Design review of a nanobody against a YheE family protein

The target is a YheE family protein from Bacillales, and the sequence used here may be a single domain of it. The site consists of the target's N-terminal segment, one face of a helix near its C-terminus, and the acidic tail that follows that helix.

Target sequence: MLTHFQWKNLYSDKGLPGWNVSFYYQKQLYRAIYHPNGTIEWTGNKPLYEEEESLKGSIHELMLYHVYDDK

Starting nanobody (VHH): EVQLLESGGGEVQPGGSLRLSCAASGFTFSGAMMSWYRQAPGKQREWVSTISRKGRTVYAESVKGRFTISRDNAKNTLYLQMSSLRAEDTAVYYCARPSSSSDFFRYDDSDYVWGQGTLVTVKP

All structures and outcomes described here are computed predictions, and none has been checked by experiment. Residues are numbered sequentially along each chain, without an antibody numbering scheme.

In the starting design, the binder's CDR3 pairs its backbone with target L2, H4 and F5. Binder S35, Y37, Y107 and Y112 hydrogen-bond to target E61 on the helix, while CDR2 covers target H60 and L64 and reaches the tail. Each step makes one or more replacements in the best design so far and is judged against that design.

Step 1 is M33->N in CDR1, where the methionine rests against target E61 and L64. Predicted binding is reduced, and the model cannot place the variant reliably. The shorter, polar asparagine probably gives up useful coverage of the helix in this setting.

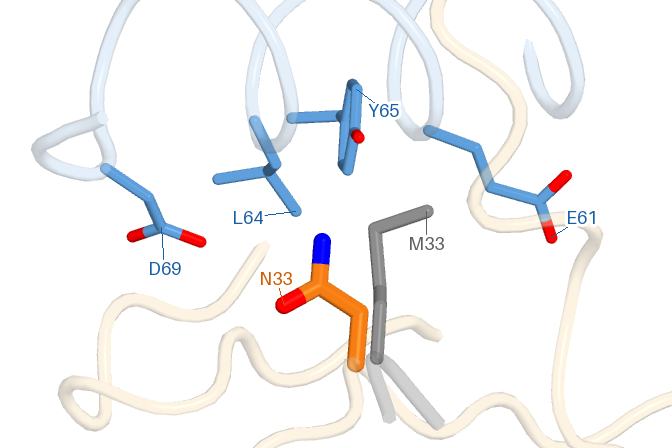
Binder M33->N near target E61, L64 and Y65, with the old side chain in gray, the new one in orange and target residues in blue. Here and below, any dashes link polar atoms that lie close in one sampled model; the discussion ignores those that don't recur across predictions.

Step 2 makes S35->H + V58->N + R106->L. The serine hydrogen-bonds to target E61, the valine lies on target H60 and L64, and the arginine touches target M1. Predicted binding is greatly reduced, with no dependable structure to inspect. Crowding at position 35 or lost nonpolar contact at 58 could be responsible.

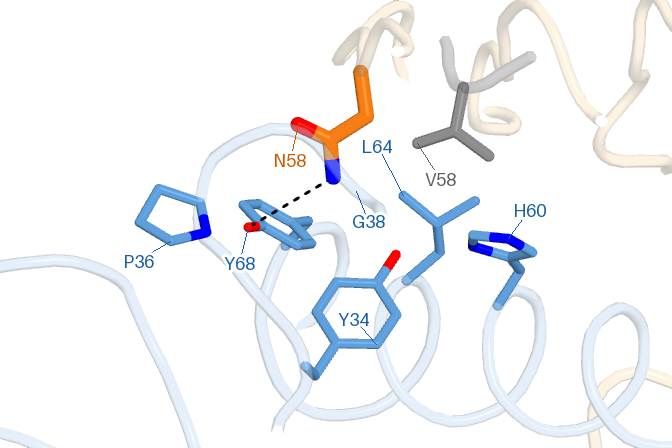
Binder V58->N beside target Y34, H60 and L64.

Step 3 combines T50->N + D103->P + F104->E. The threonine sits against target E61 and L64, the aspartate has no steady partner, and the phenylalanine's backbone pairs with target H4 and F5. Predicted binding is sharply reduced, and the arrangement of the complex becomes uncertain. Proline may distort CDR3 just where it pairs, and glutamate may be unwelcome near an acidic site.

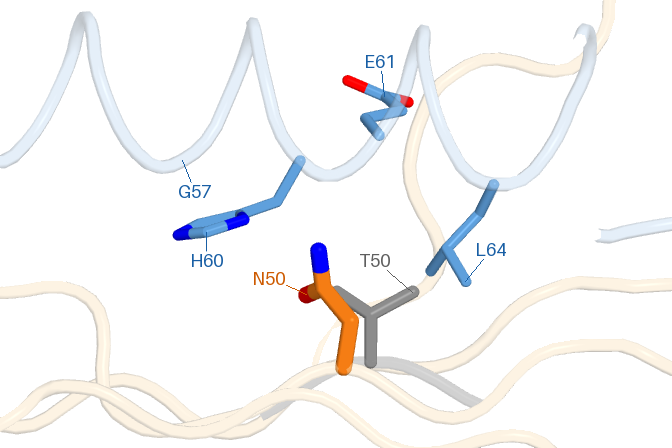
Binder T50->N with target G57, H60, E61 and L64.

Step 4 is M33->R + F104->W + F105->Y. The methionine contacts target E61 and L64, while both phenylalanines bond through their backbones to the target's N-terminal segment. The result is a large reduction in predicted binding. No reliable contacts emerge, so it is only a guess that the larger side chains fit poorly together.

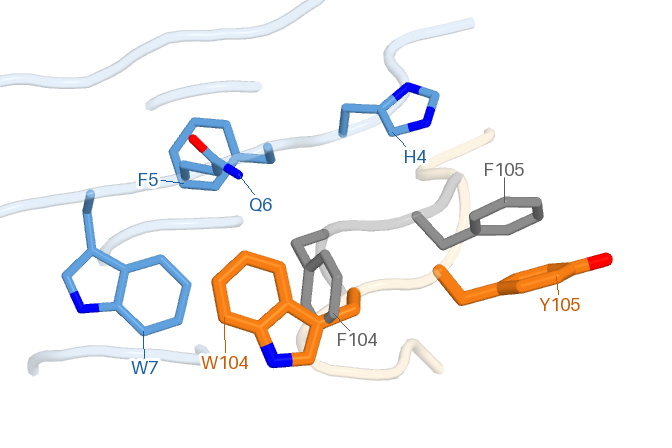
Binder F104->W + F105->Y alongside target H4, F5, Q6 and W7.

Step 5 tries V58->D + D103->I + D108->T. Binder V58 covers target H60 and L64, binder D103 has no lasting contact, and binder D108 touches target M1. Predicted binding is greatly reduced, and the binder has no well-defined placement. Burying a carboxylate against target L64 would plausibly be costly, though the other replacements may contribute.

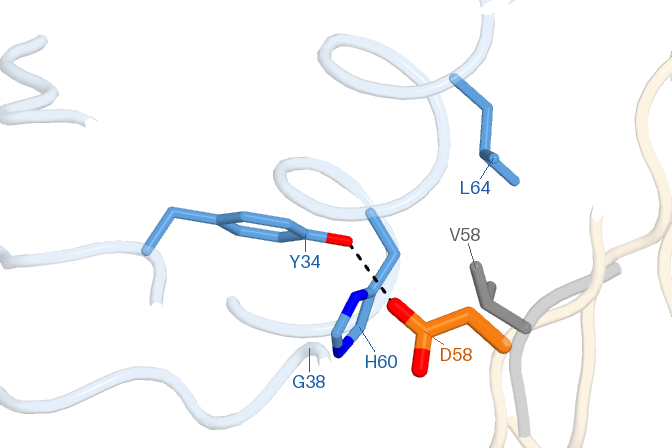
Binder V58->D among target Y34, G38, H60 and L64.

Step 6 makes M33->N + T50->K + R53->K. The first two positions lie against target E61 and L64, and the arginine forms a salt bridge with target D69. Predicted binding is much reduced, without a trustworthy model of the complex. Lysine at 50 may be too long for the space over the helix, despite the acid nearby.

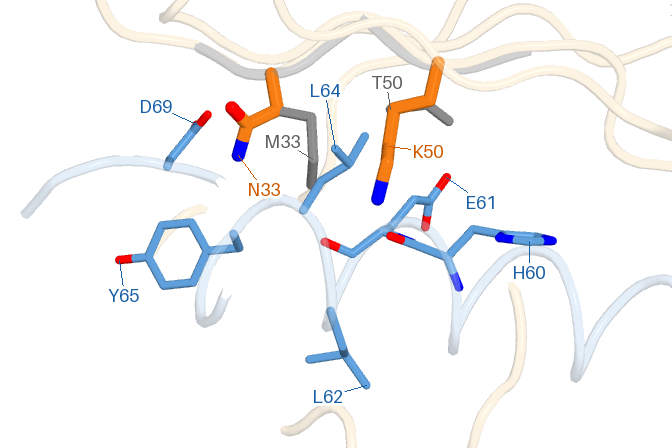
Binder M33->N + T50->K, laid onto the earlier design's pose, near target H60, E61, L64 and Y65.

Step 7 is S52->R + R56->H + Y107->K. The serine bonds to target D69, and the arginine leans on target L64 and Y68. The tyrosine pairs with the backbone of target L2, lies across target S58, E61 and L62, and hydrogen-bonds to that glutamate. Predicted binding is reduced. Binder R52 and K107 form salt bridges with target D70 and E61 respectively, but binder H56 touches only target L64, and binder M33 and P98 come away from target E61. The new charge pairs apparently do not repay the lost packing.

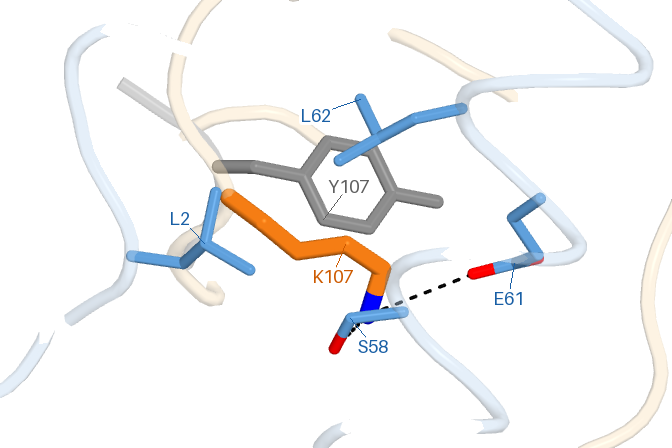
Binder Y107->K against target L2, S58, E61 and L62.

Step 8 combines M33->R + D103->P + R106->V. The methionine meets target E61 and L64, the aspartate has no regular partner, and the arginine rests on target M1. Predicted binding is strongly reduced, leaving no credible contacts to explain it. Both M33->R and D103->P appear in earlier large losses, which casts suspicion on them without isolating either.

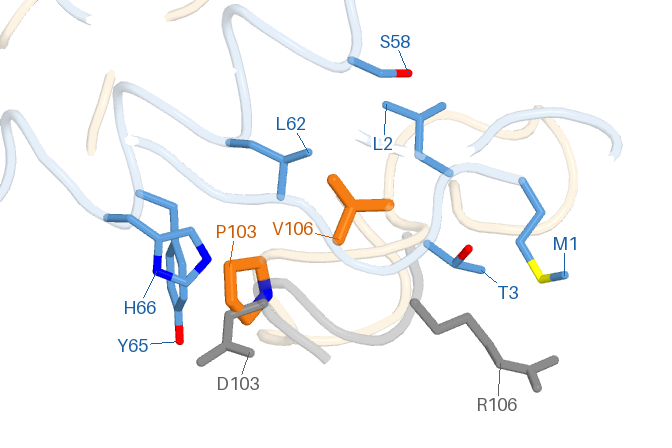
Binder D103->P + R106->V, laid onto the earlier design's pose, with target M1, T3, L62 and H66.

Step 9 makes P98->K + F104->R + Y112->R, all in CDR3. The proline and tyrosine touch target E61, the tyrosine with a hydrogen bond, and the phenylalanine's backbone pairs with target H4 and F5. Predicted binding is improved, and this variant succeeds the start as the best design so far. Binder R112 forms a salt bridge with target E61. Binder R104 keeps the backbone pairing and also lies against target W7 and H66, while binder K98 has no steady contact. Added positive charge probably suits the acidic site, even though binder Y37 loses its bond to target E61, but no single replacement can be credited.

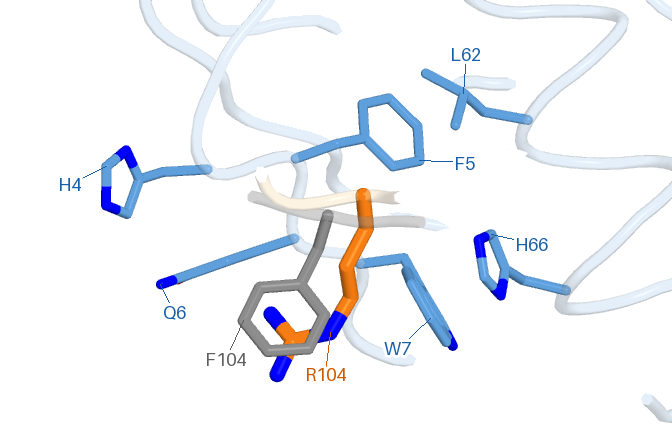
Binder F104->R with target H4, F5, W7 and H66.

Step 10 tries S102->D + R106->Y + Y107->N. The serine contacts target Y65 and H66, the arginine touches target M1, and the tyrosine links target L2 to the helix. Predicted binding is reduced. Binder D102 has no stable partner, the other two new residues only graze the target, and binder R104 loses its pairing with target H4 and F5. CDR3 seems to loosen as a whole, perhaps because the ring at 107 no longer supports it.

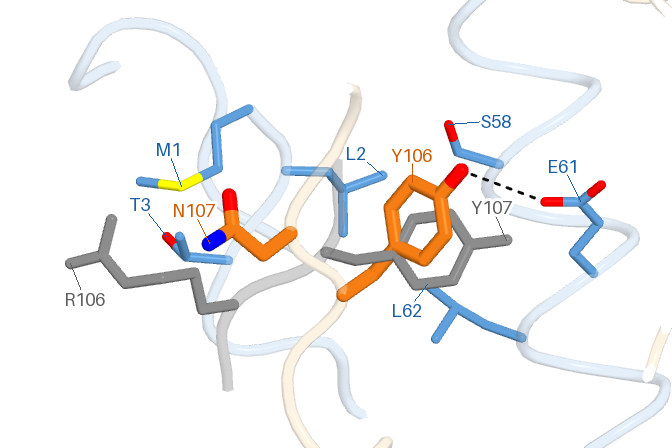
Binder R106->Y + Y107->N near target M1, L2, E61 and L62.

Step 11 is T50->W + V58->H + R104->V. The threonine now bonds to target E61, the valine covers target H60 and L64, and the arginine runs along target H4, F5, W7 and H66. Predicted binding is reduced, and the binder shifts on the target. Binder V104 keeps the backbone pairing, W50 meets target L64, and H58 moves to target Y68. The bonds from binder S35 to target E61 and from binder S52 to target D69 disappear, suggesting that the added bulk in CDR2 displaces the interface.

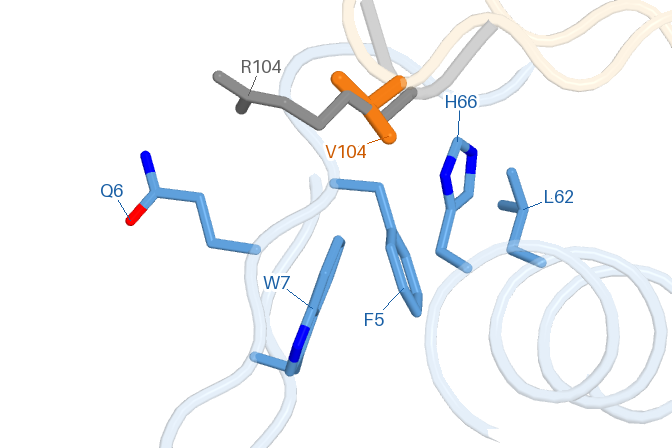
Binder R104->V beside target F5, W7 and H66.

Step 12 makes F105->Y alone, at a residue whose backbone pairs with target H4. Predicted binding is essentially unchanged, and the replacement is not kept. Tyrosine makes the same backbone contact, so its hydroxyl appears to add nothing here.

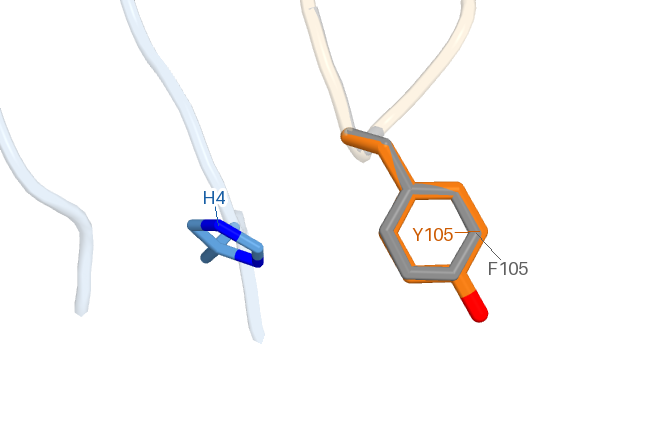
Binder F105->Y next to target H4.

Step 13 combines R53->N + V58->N + F105->K. The arginine now rests on target Y65, the valine on target H60 and L64, and the phenylalanine pairs with target H4. Predicted binding is greatly reduced. Binder N53 scarcely reaches target D69, and binder N58 trades its helix contacts for a hydrogen bond to target Y34. Binder K105 still pairs with target H4, but its neighbor R104 no longer does. Lost nonpolar cover at 58 is a likely contributor, consistent with steps 2 and 5.

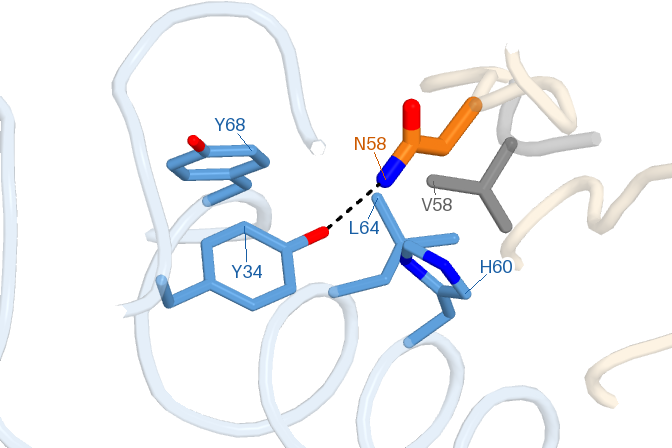
Binder V58->N with target Y34, H60, L64 and Y68.

Step 14 is M33->R + F105->Y + Y107->L. The methionine touches target E61, the phenylalanine pairs with target H4, and the tyrosine contacts target L2, S58 and L62 while bonding to target E61. The set reduces predicted binding. Binder R33 gains a salt bridge with target D69, and binder Y105 reaches target F5 and W7. Leucine keeps the tyrosine's other contacts but cannot hydrogen-bond to target E61, which also loses binder T50. Leaving that carboxylate less well satisfied may outweigh the gains.

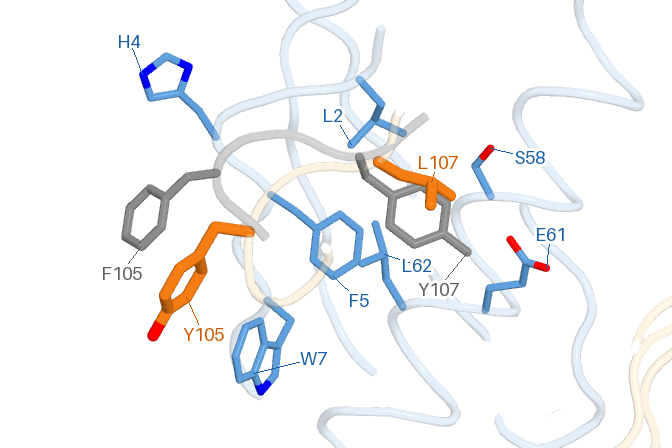
Binder F105->Y + Y107->L with target H4, W7, S58, E61 and L62.

Step 15 makes V58->F alone, where the valine lies over target H60 and L64. Predicted binding is improved, and the replacement is carried forward. Phenylalanine keeps both contacts and extends to target G38. Binder S52 and K54 gain bonds to target D70, while binder S35 and T50 lose theirs to target E61. The gain belongs to this one replacement, probably because a large nonpolar ring covers the patch more fully than valine and suits it better than the more polar histidine, asparagine or aspartate.

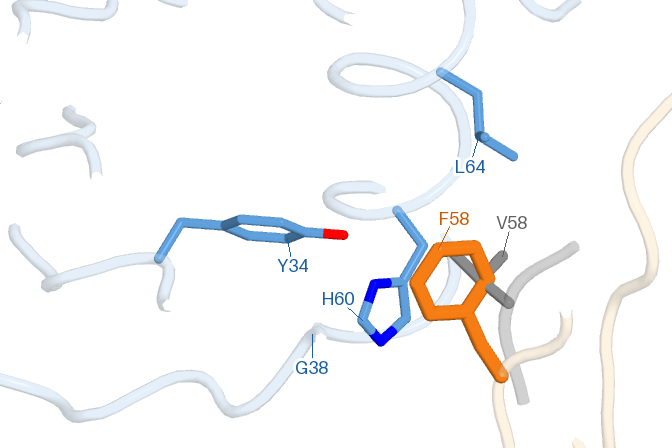
Binder V58->F among target Y34, G38, H60 and L64.

Step 16 tries F105->Y + Y107->L + D108->S. The phenylalanine pairs with target H4, the tyrosine spans target L2 and the helix with its bond to target E61, and the aspartate touches target M1. Predicted binding is reduced. Binder Y105 adds contacts with target F5, W7 and H66, and binder S108 stays on target M1. However, binder L107 lacks the bond to target E61, and binder S101 and S102 leave target Y65. Either loss could account for the result.

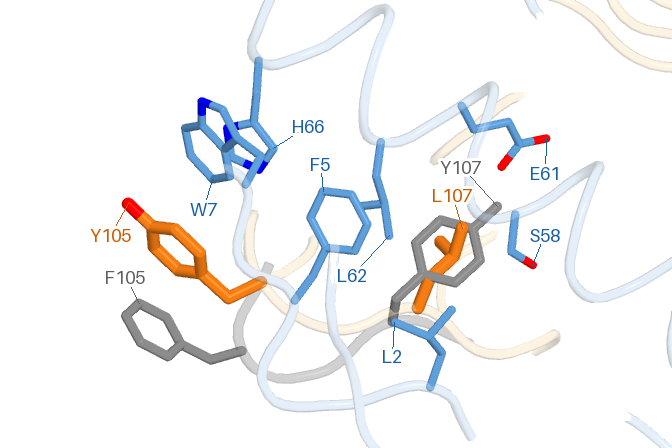
Binder F105->Y + Y107->L near target L2, W7, E61 and H66.

Step 17 is M33->N + F105->Y + Y107->L. The methionine now touches target E61, L64 and K71, and the two aromatic residues start with the same contacts as in step 16. Predicted binding is again reduced. Binder N33 keeps only target L64, binder Y105 and L107 behave as before, and CDR2 loses its new bonds to target D70. Since F105->Y alone is neutral in step 12, Y107->L is the likeliest common cause in steps 14, 16 and 17.

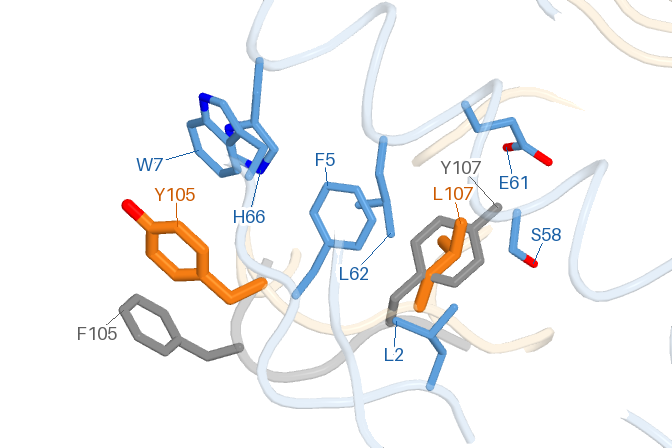
Binder F105->Y + Y107->L with target F5, W7, S58, E61 and L62.

Step 18 combines M33->N + K54->R + D108->S. The methionine contacts target E61, L64 and K71, the lysine lies on target D70 and bonds to it through its backbone, and the aspartate touches target M1. Predicted binding is improved, and all three are kept. Binder R54 hydrogen-bonds with target D69 and rests against target K71, while N33 stays on target L64 and S108 on target M1. Binder S35 and Y37 regain their bonds to target E61, although binder R56 loses a salt bridge with target D70. A better fit to the tail and the removal of a negative charge may both help. M33->N is unfavorable alone in step 1, so it either depends on its surroundings or is outweighed here.

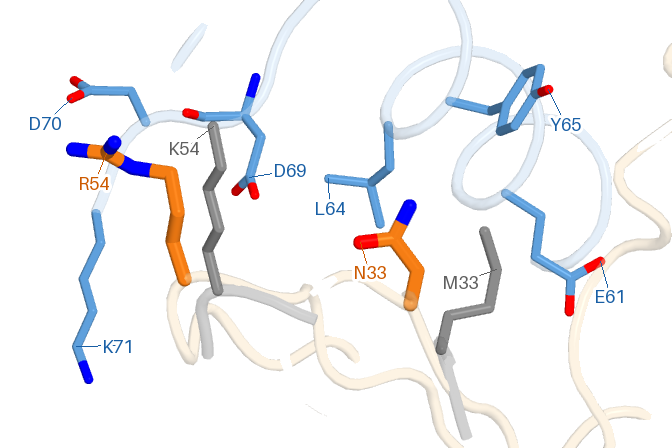
Binder M33->N + K54->R with target L64, D69, D70 and K71.

Step 19 makes R54->W + R104->V + Y107->I. The first arginine holds target D69 and K71, the second contacts target H4, F5 and W7, and the tyrosine bridges target L2 and the helix. Predicted binding is reduced. Binder W54 only brushes the tail, V104 leaves the backbone pairing for target Y65 and H66, and I107 loses both target S58 and the hydrogen bond to target E61. These hydrophobic side chains probably cannot stand in for residues that combine packing with polar bonding.

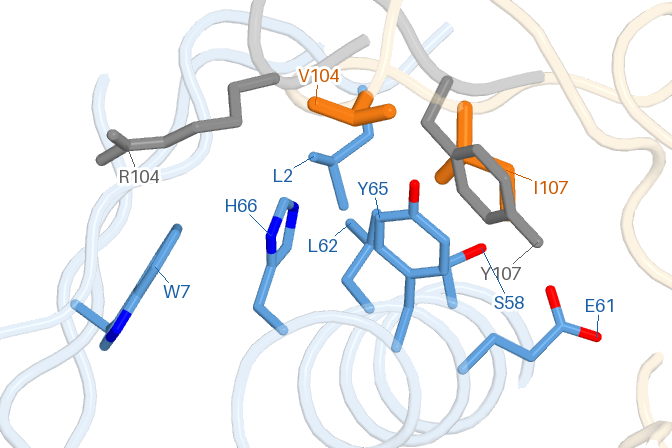
Binder R104->V + Y107->I near target L2, E61, L62, Y65 and H66.

The best design overall comes from step 18 and carries M33->N + K54->R + V58->F + P98->K + F104->R + D108->S + Y112->R. Its predicted binding is greatly improved over the start, and its interface is modelled with confidence.

Final nanobody: EVQLLESGGGEVQPGGSLRLSCAASGFTFSGANMSWYRQAPGKQREWVSTISRRGRTFYAESVKGRFTISRDNAKNTLYLQMSSLRAEDTAVYYCARKSSSSDRFRYSDSDRVWGQGTLVTVKP

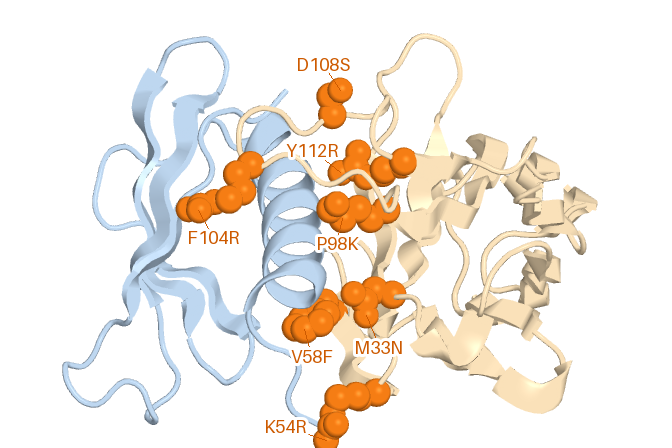
The whole final complex, with the target in pale blue, the binder in pale orange and the side chains that differ from the start as orange spheres.

The predictions favor a binder that surrounds target E61 with polar partners, here hydrogen bonds from binder S35, Y37 and Y107 and a salt bridge from binder R112. Tyrosine at 107 looks especially worth keeping, since it joins that bond to packing on the helix. Every variant that replaces it fares worse, although none replaces it alone. Over target H60 and L64, the predictions favor a nonpolar aromatic ring at binder position 58, the only gain traced to a single replacement.

On either side of the helix, they favor intact backbone pairing from binder positions 104, 105 and 107 to the target's N-terminal segment, and a CDR2 that hydrogen-bonds to the tail. Arginine appears to suit both binder 104, beside target W7, and binder 54, at target D69, while binder 105 accepts phenylalanine or tyrosine. On the evidence of combined replacements, the things to avoid in the binder are polar or acidic residues at 58, larger residues at 50, arginine at 33, proline at 103, and new salt bridges that come at the cost of existing packing and hydrogen bonds.